User: The target is a bacterial four-helix bundle protein. Where does this antibody Fv sit on it?

Target: MEVRSYRDLMVWKKSMDLAAAVYRLTRQMPKQEEYRITSQMIRASTSVPANIAEGHGRGTRKDYANFVSIARGSLFELETFVLLVQHLKIAEDEQCVSILEQADEVSRMLTALRARLVPRT

Starting Fv: VH: QVQLVQSGAEVKKPGSSVKVSCKASGYIYTLDLIHWVRQAPGQGLEWMGEIWMDGDRTDYNQRFKGRVTITADESTSTAYMELSSLRSEDTAVYYCARYNIDPTGTIDIWGQGTLVTVSS VL: DIVMTQTPLSLSVTPGQPASISCRSSQSLVSSDGITQLHWYLQKPGQSPQLLIYEVSKRFSGVPDRFSGSGSGTDFTLKISRVEAEDVGVYYCMQDTFLPDTFGQGTKLEIK

This is the structural model for those sequences.
Amino acid sequence: MEVRSYRDLMVWKKSMDLAAAVYRLTRQMPKQEEYRITSQMIRASTSVPANIAEGHGRGTRKDYANFVSIARGSLFELETFVLLVQHLKIAEDEQCVSILEQADEVSRMLTALRARLVPRT
Amino acid sequence: QVQLVQSGAEVKKPGSSVKVSCKASGYIYTLDLIHWVRQAPGQGLEWMGEIWMDGDRTDYNQRFKGRVTITADESTSTAYMELSSLRSEDTAVYYCARYNIDPTGTIDIWGQGTLVTVSS
Amino acid sequence: DIVMTQTPLSLSVTPGQPASISCRSSQSLVSSDGITQLHWYLQKPGQSPQLLIYEVSKRFSGVPDRFSGSGSGTDFTLKISRVEAEDVGVYYCMQDTFLPDTFGQGTKLEIK
């Protein structure tokens, strides 16, 4: 099937799975972290697919590449938070490793997508 | 499903020009590209150039520099390739092809091909 | 221009047997971003080329899993685990990491 909307994009689907995994992780963290780090993790993770979708809809290469860059930034922010909660031992190591592997996959897909949006040499 | 439909076969004299059209039917993302590739009889594939469907950038194989012009009309979803100063060695099937920006990042749909025969 | 060299140029295979096609590039196909844009196409008799494998090893939608791609840098391989009659045609590797896009010379696959 041809890509007809951002929802057909593999990178969007993978980033939605990542956001869902982050949400499940935060539900297992101490309740006192709900307003502190948990809300930041959810915001960063949901920003990834949101920026992919917005870039796809913008209709120019420059705008799409810019939103892909913003999505990559949110992804690195999320990685930082996941590493922090792992370091502080307030989230389970195995789940953090799983999320970091998903984030790495999405990061490589965003890098490839951005490369396609800029001229080659 | 997207299809690329090309104009019909042409017979041309040496020194003349040919212009092949390539119309996309179905949905095409405005940031996809149209590539042009040719195949001489019994030979392999040779890349000629590309155009972004919004028409603001073209890239050409230097082997054709000065002879090939690729254009697009976004409003009709049609790309064009014009090859000038034709020679007998330009006899080939000319393909247009869609470069899909996601997921493949390469050519994934080909037109049916247009035979251009250059003979005196 | 990056030269893509395929071997062998011709294969004759008994149905059900494996086939392997090599593609070697004259320089590394890895971009500065770490992306390798090496792809495989099949041109069946009388047809336009069709995409089989993109980005070294990713199967295009609808391509059977008996097709697999591998490799890195300058050396790449397309494998067919069990050749079927419908696999007859000419196989091309192609790179579009760097301008201009370049194709291998093709490998004709036939059934014995």

Reply: It covers an arginine-rich surface of helices and loops, including both ends of the chain. All structures and binding effects here are computed predictions, not measurements. H: and L: mark the antibody's heavy and light chains, each numbered sequentially; target residues have no prefix. Each design builds on the best so far, the baseline.

User: What happens with H:p.Glu50Arg and H:p.Asp56Thr?

Reply: The predicted effect is strongly negative. These CDR-H2 acids originally form salt bridges with Arg120 and Arg61, respectively, and the new design has no reliable placement. Removing both and putting a positive charge near Arg120 probably spoils the charge match.

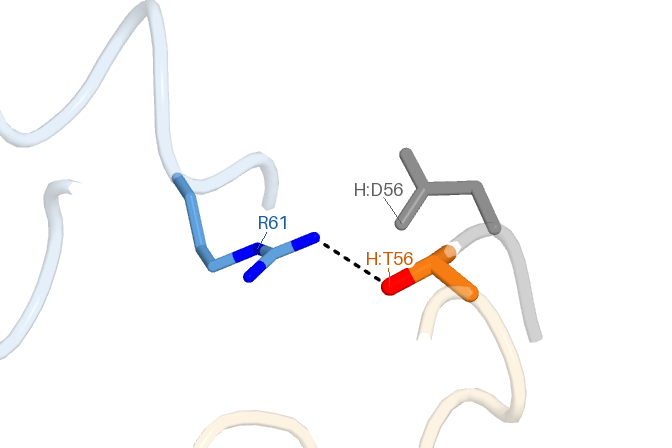
H:p.Asp56Thr near Arg61, with the old side chain gray, the new one orange and the target blue. In every panel, a dashed line is a polar contact in that particular model; the text goes by what most predictions agree on, which may be fewer bonds.

User: And H:p.Tyr27Val with H:p.Tyr29Ala?

Reply: The ranking is essentially unchanged, so the baseline stays. In CDR-H1, H:Val27 keeps Arg4 and trades Val3 for Glu2, while H:Ala29 leaves His56 and Tyr64 for Arg4. The contacts don't explain why losing two rings costs so little.

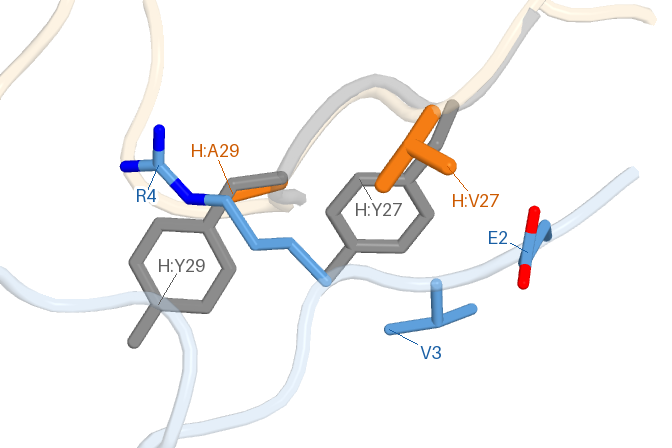
H:p.Tyr27Val and H:p.Tyr29Ala near Glu2, Val3 and Arg4, with the old binder overlaid on the new pose.

User: How about H:p.Asp102Glu and H:p.Gly105Gln?

Reply: This design ranks far worse. In the baseline's CDR-H3, H:Asp102 rests against Leu9 and H:Gly105 grazes Arg116. The longer side chains yield no trustworthy pose, leaving the cause uncertain.

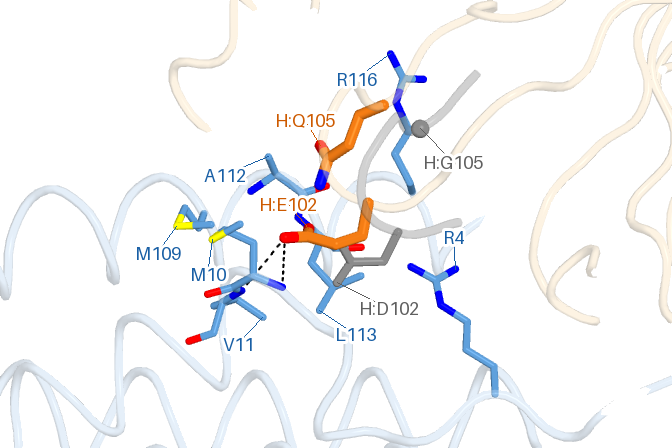
H:p.Asp102Glu and H:p.Gly105Gln among Met10, Val11, Ala112 and Arg116.

User: What do H:p.Leu31Tyr and L:p.Ile35Leu do?

Reply: The modelled interaction gets stronger, and both swaps enter the baseline. H:Tyr31 keeps leucine's contacts with Thr60, Arg61 and Tyr64, reaches Leu117, and hydrogen-bonds to the backbones of His56 and Gly59. L:Leu35, in CDR-L1, meets Ala112 as before. Tyrosine's broad ring and hydroxyl offer a plausible explanation, though neither swap is tested alone.

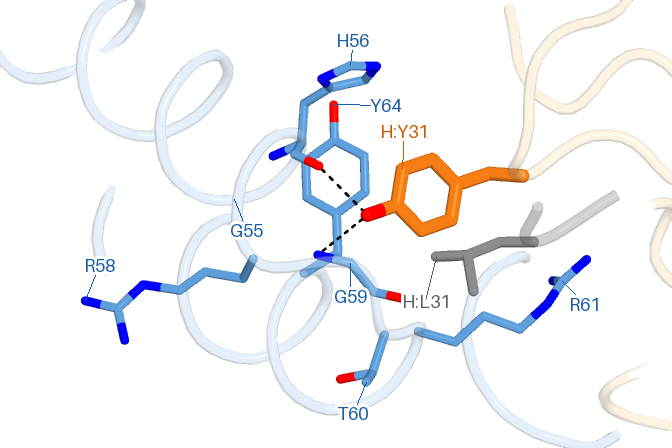
H:p.Leu31Tyr beside His56, Gly59, Thr60, Arg61 and Tyr64.

User: What about H:p.Tyr31Leu with L:p.Asp101Gly?

Reply: It ranks worse. Leucine retains only Arg61 and Tyr64, and glycine removes a CDR-L3 salt bridge to Arg120. Either loss could matter, even though L:Asp96 now pairs with that arginine.

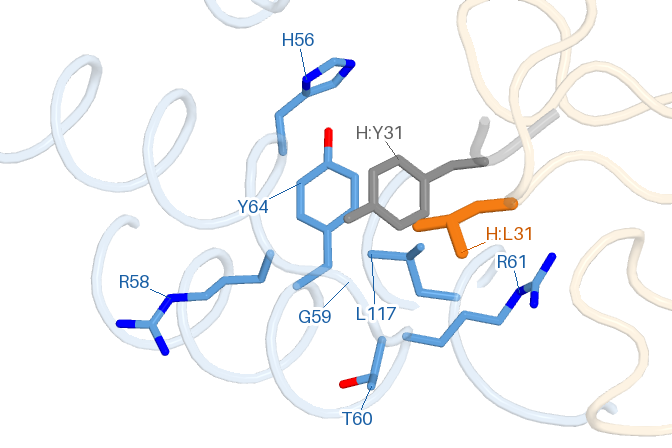
H:p.Tyr31Leu beside His56, Arg61, Tyr64 and Leu117.

User: And H:p.Gly105Glu plus L:p.Asp96Tyr?

Reply: The predicted effect is sharply negative. Beforehand, H:Gly105 skims Arg116 and the backbone of L:Asp96 hydrogen-bonds to Arg120; afterwards, the antibody cannot be placed with confidence. Crowding is possible, but that is conjecture.

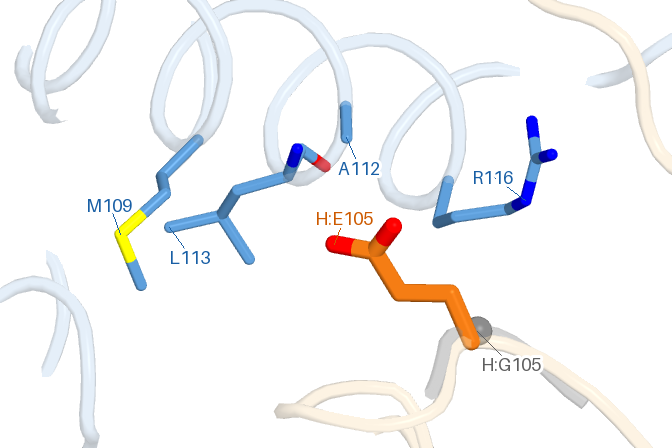
H:p.Gly105Glu near Met109, Ala112, Leu113 and Arg116.

User: How does H:p.Gly105Ala fare with L:p.Phe98Gln?

Reply: It ranks far worse. Both positions make only glancing contact before and after. Elsewhere, H:Tyr27 loses Arg4 and H:Tyr31 loses Gly59, while H:Tyr99 gains a hydrogen bond to Arg116. The damage may be indirect, and these contacts don't account for its size.

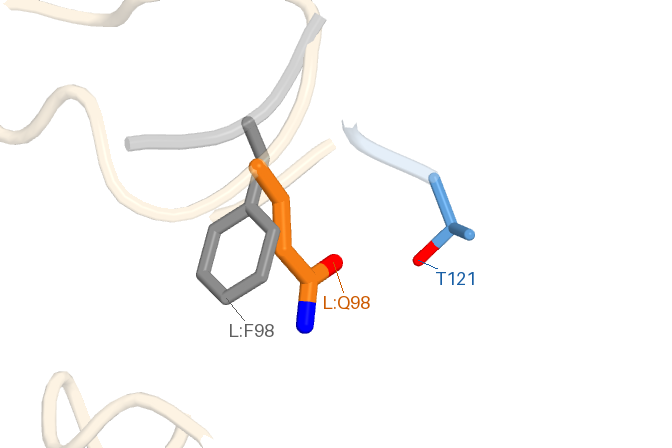
L:p.Phe98Gln beside Thr121.

User: What follows from H:p.Leu33Glu and L:p.Asp33Glu?

Reply: The predicted effect is positive, and both swaps carry forward. Two residues that hardly reach the target become salt-bridge partners: H:Glu33 with Arg116, and L:Glu33 with Arg72 while also leaning on Thr111. The heavy-chain swap adds a complementary charge, and the light-chain swap probably gives an existing one more reach.

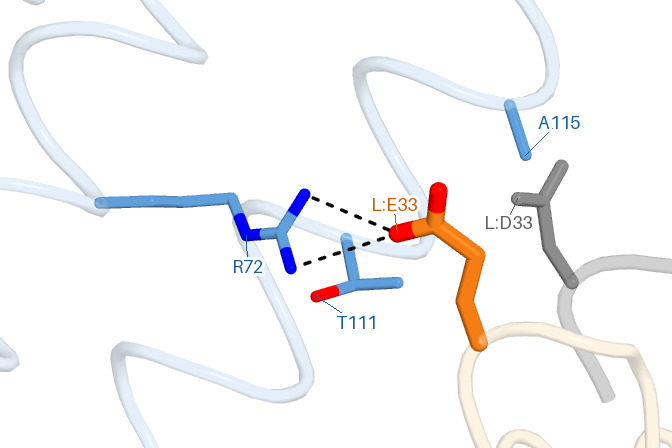
L:p.Asp33Glu near Arg72, Thr111 and Ala115.

User: And H:p.Glu50Ser with L:p.Leu99Asn?

Reply: The modelled interaction gets weaker. Serine gives up the salt bridge to Arg120. L:Asn99 makes a backbone hydrogen bond with Thr121 but lacks leucine's packing against Arg120 and Thr121. Together they probably loosen the hold on the target's tail.

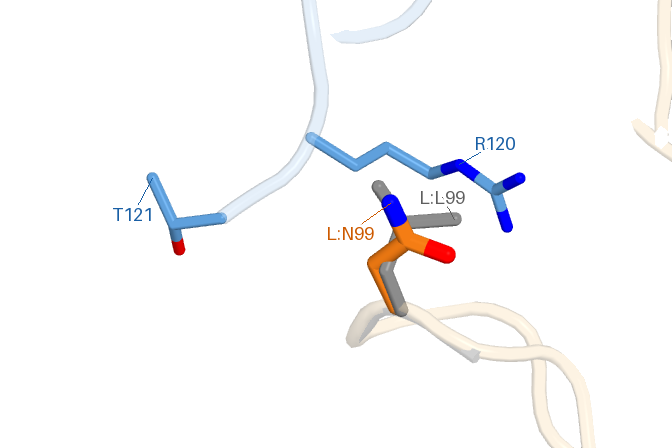
L:p.Leu99Asn near Arg120 and Thr121, with the old binder overlaid on the new pose.

User: What about H:p.Tyr31Trp and L:p.Gln37Trp?

Reply: This pair ranks far worse. In the current baseline, H:Tyr31 lies against Arg61, Tyr64 and Leu117; tryptophan loses Leu117. L:Trp37 meets Ala115 and Arg116, where glutamine only brushes Ala112. Either bulky ring may fit poorly despite making contact.

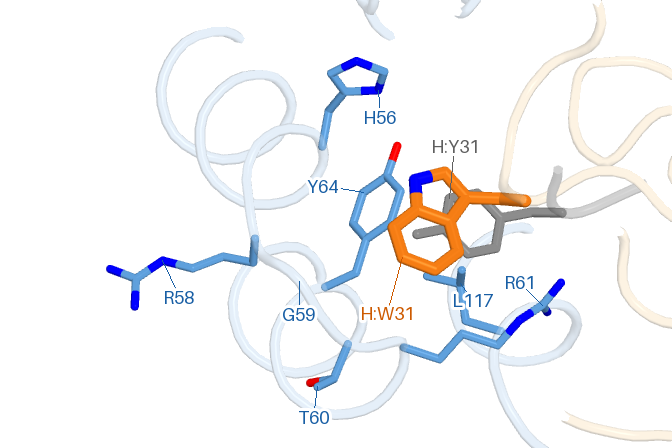
H:p.Tyr31Trp among His56, Arg61, Tyr64 and Leu117.

User: How do H:p.Tyr31Leu and L:p.Glu33Asp compare?

Reply: The modelled interaction gets much weaker. H:Leu31 loses Leu117, and L:Asp33, one carbon shorter than glutamate, no longer bridges to Arg72. Reduced reach at either position could be responsible.

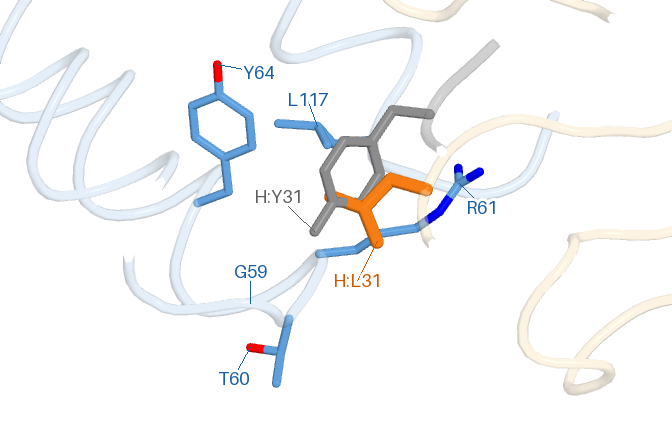
H:p.Tyr31Leu near Gly59, Arg61, Tyr64 and Leu117.

User: And H:p.Tyr99Phe with H:p.Gly105Ser?

Reply: This design ranks better and becomes the baseline. H:Phe99 keeps the packing against Arg116 without tyrosine's hydroxyl. H:Ser105 lightly touches Ala112 and Arg116, where glycine has no lasting contact. Such small CDR-H3 changes don't clearly explain the gain.

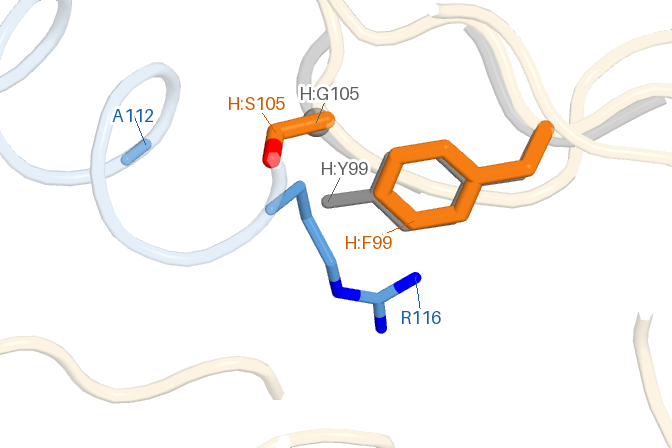
H:p.Tyr99Phe and H:p.Gly105Ser beside Ala112 and Arg116.

User: What happens with H:p.Phe99Tyr and L:p.Asp101Gln?

Reply: The predicted effect is negative. Tyrosine adds a hydrogen bond to Arg116, but neutral L:Gln101 forfeits the Arg120 salt bridge, and H:Trp52 slips off Leu117. The new bond apparently fails to compensate.

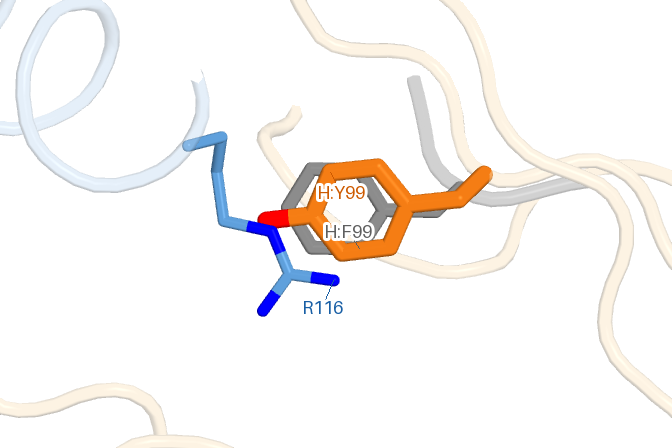
H:p.Phe99Tyr beside Arg116.

User: How about H:p.Tyr31Glu and L:p.Leu99Asp?

Reply: It ranks far worse. L:Asp99 gains a salt bridge to Arg120, but H:Glu31 exchanges the ring's packing for a hydrogen bond to His56. H:Tyr29 also loses its bonds to His56 and Tyr64. Extra negative charge seems a poor substitute for that fit.

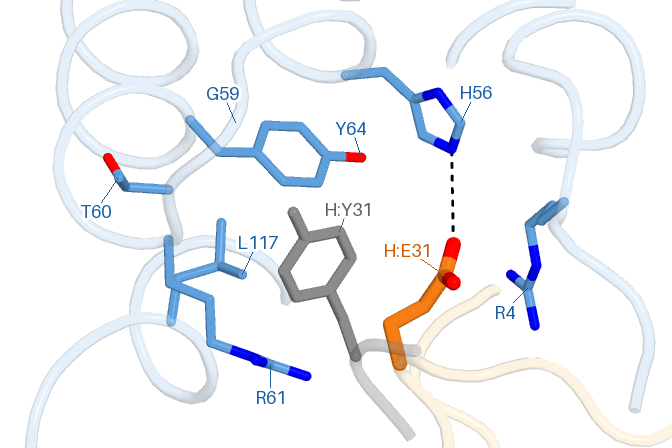
H:p.Tyr31Glu among His56, Arg61, Tyr64 and Leu117.

User: And H:p.Phe99Arg plus H:p.Ser105Ile?

Reply: The modelled interaction weakens. H:Arg99 still lies against Arg116 but brings positive charge close to it and to Arg120. Repulsion may outweigh what H:Ile105 adds, a contact with Met1 and a backbone hydrogen bond to Arg116.

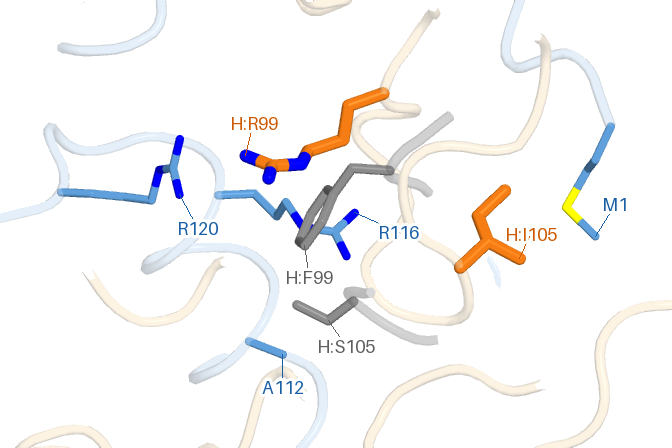
H:p.Phe99Arg and H:p.Ser105Ile near Met1, Ala112, Arg116 and Arg120.

User: What do H:p.Tyr27Gln and H:p.Glu33Tyr do?

Reply: Their predicted effect is strongly negative. H:Gln27 keeps Arg4 but loses Glu2 and Val3. H:Tyr33 replaces the Arg116 salt bridge with a hydrogen bond to that residue's backbone. Since an earlier design tolerates H:Val27, the lost charge is the likelier cause, though it isn't isolated.

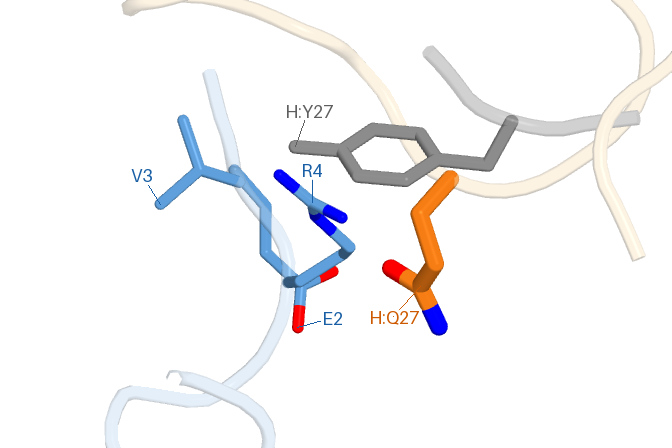
H:p.Tyr27Gln beside Glu2, Val3 and Arg4.

User: And H:p.Asp102Glu with L:p.Glu33Asp?

Reply: The predicted effect is about neutral, so the baseline stays. H:Glu102 preserves the packing against Leu9 and Met10 and the bonds to the Met10 and Val11 backbones. L:Asp33 keeps Thr111 but loses Arg72. Unless these swaps offset each other, their earlier partners, H:p.Gly105Gln and H:p.Tyr31Leu, probably account for most of those designs' losses.

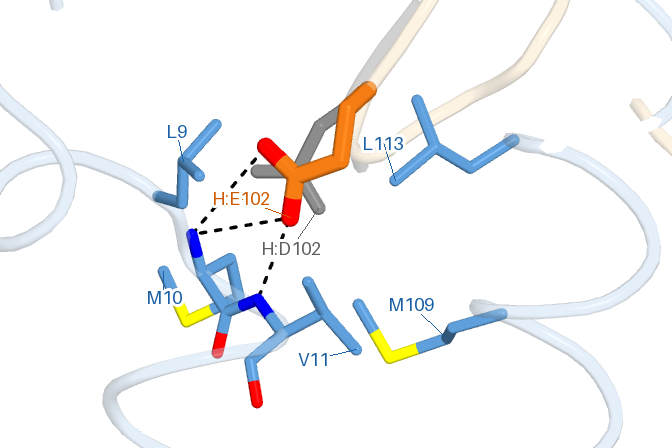
H:p.Asp102Glu near Leu9, Met10 and Val11.

User: Which design is best overall?

Reply: The one combining H:p.Leu31Tyr, H:p.Leu33Glu, H:p.Tyr99Phe, H:p.Gly105Ser, L:p.Asp33Glu and L:p.Ile35Leu. It ranks far better than the start, with a confidently predicted interface.

Final Fv: VH: QVQLVQSGAEVKKPGSSVKVSCKASGYIYTYDEIHWVRQAPGQGLEWMGEIWMDGDRTDYNQRFKGRVTITADESTSTAYMELSSLRSEDTAVYYCARFNIDPTSTIDIWGQGTLVTVSS VL: DIVMTQTPLSLSVTPGQPASISCRSSQSLVSSEGLTQLHWYLQKPGQSPQLLIYEVSKRFSGVPDRFSGSGSGTDFTLKISRVEAEDVGVYYCMQDTFLPDTFGQGTKLEIK

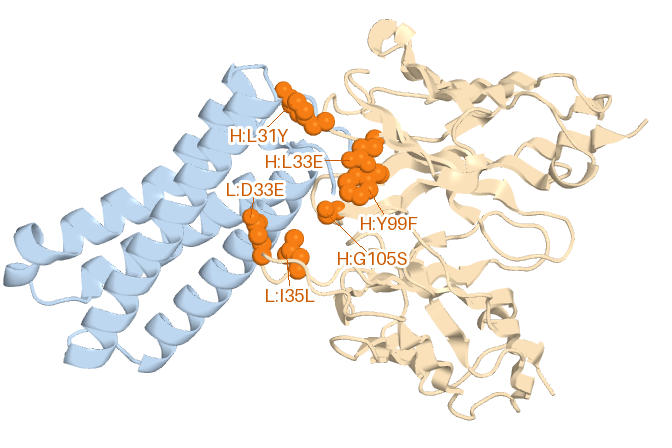
The final complex, with the target pale blue, the binder pale orange and side chains that differ from the start as orange spheres.

User: What does this target want from a binder?

Reply: The predictions favor acids facing its arginines: H:Glu33, H:Glu50, L:Asp96 and L:Asp101 around Arg116 and Arg120, and H:Asp54 at Arg61. The bridge from L:Glu33 to Arg72 looks less essential, and either acid seems to suit H:102.

They also favor well-fitted packing: H:Tyr31 against Arg61, Tyr64 and Leu117, H:Phe99 against Arg116, H:Trp52 and H:Ile101 around Leu117, and L:Leu99 along the tail.

Because the swaps come in pairs, single-position lessons remain inferences. They argue against positive charge at H:50 or H:99, removing the acids around Arg116 and Arg120, and replacing H:Tyr31 with leucine, tryptophan or glutamate. H:105 calls for caution, since serine is the only replacement there that appears in a better-ranked design.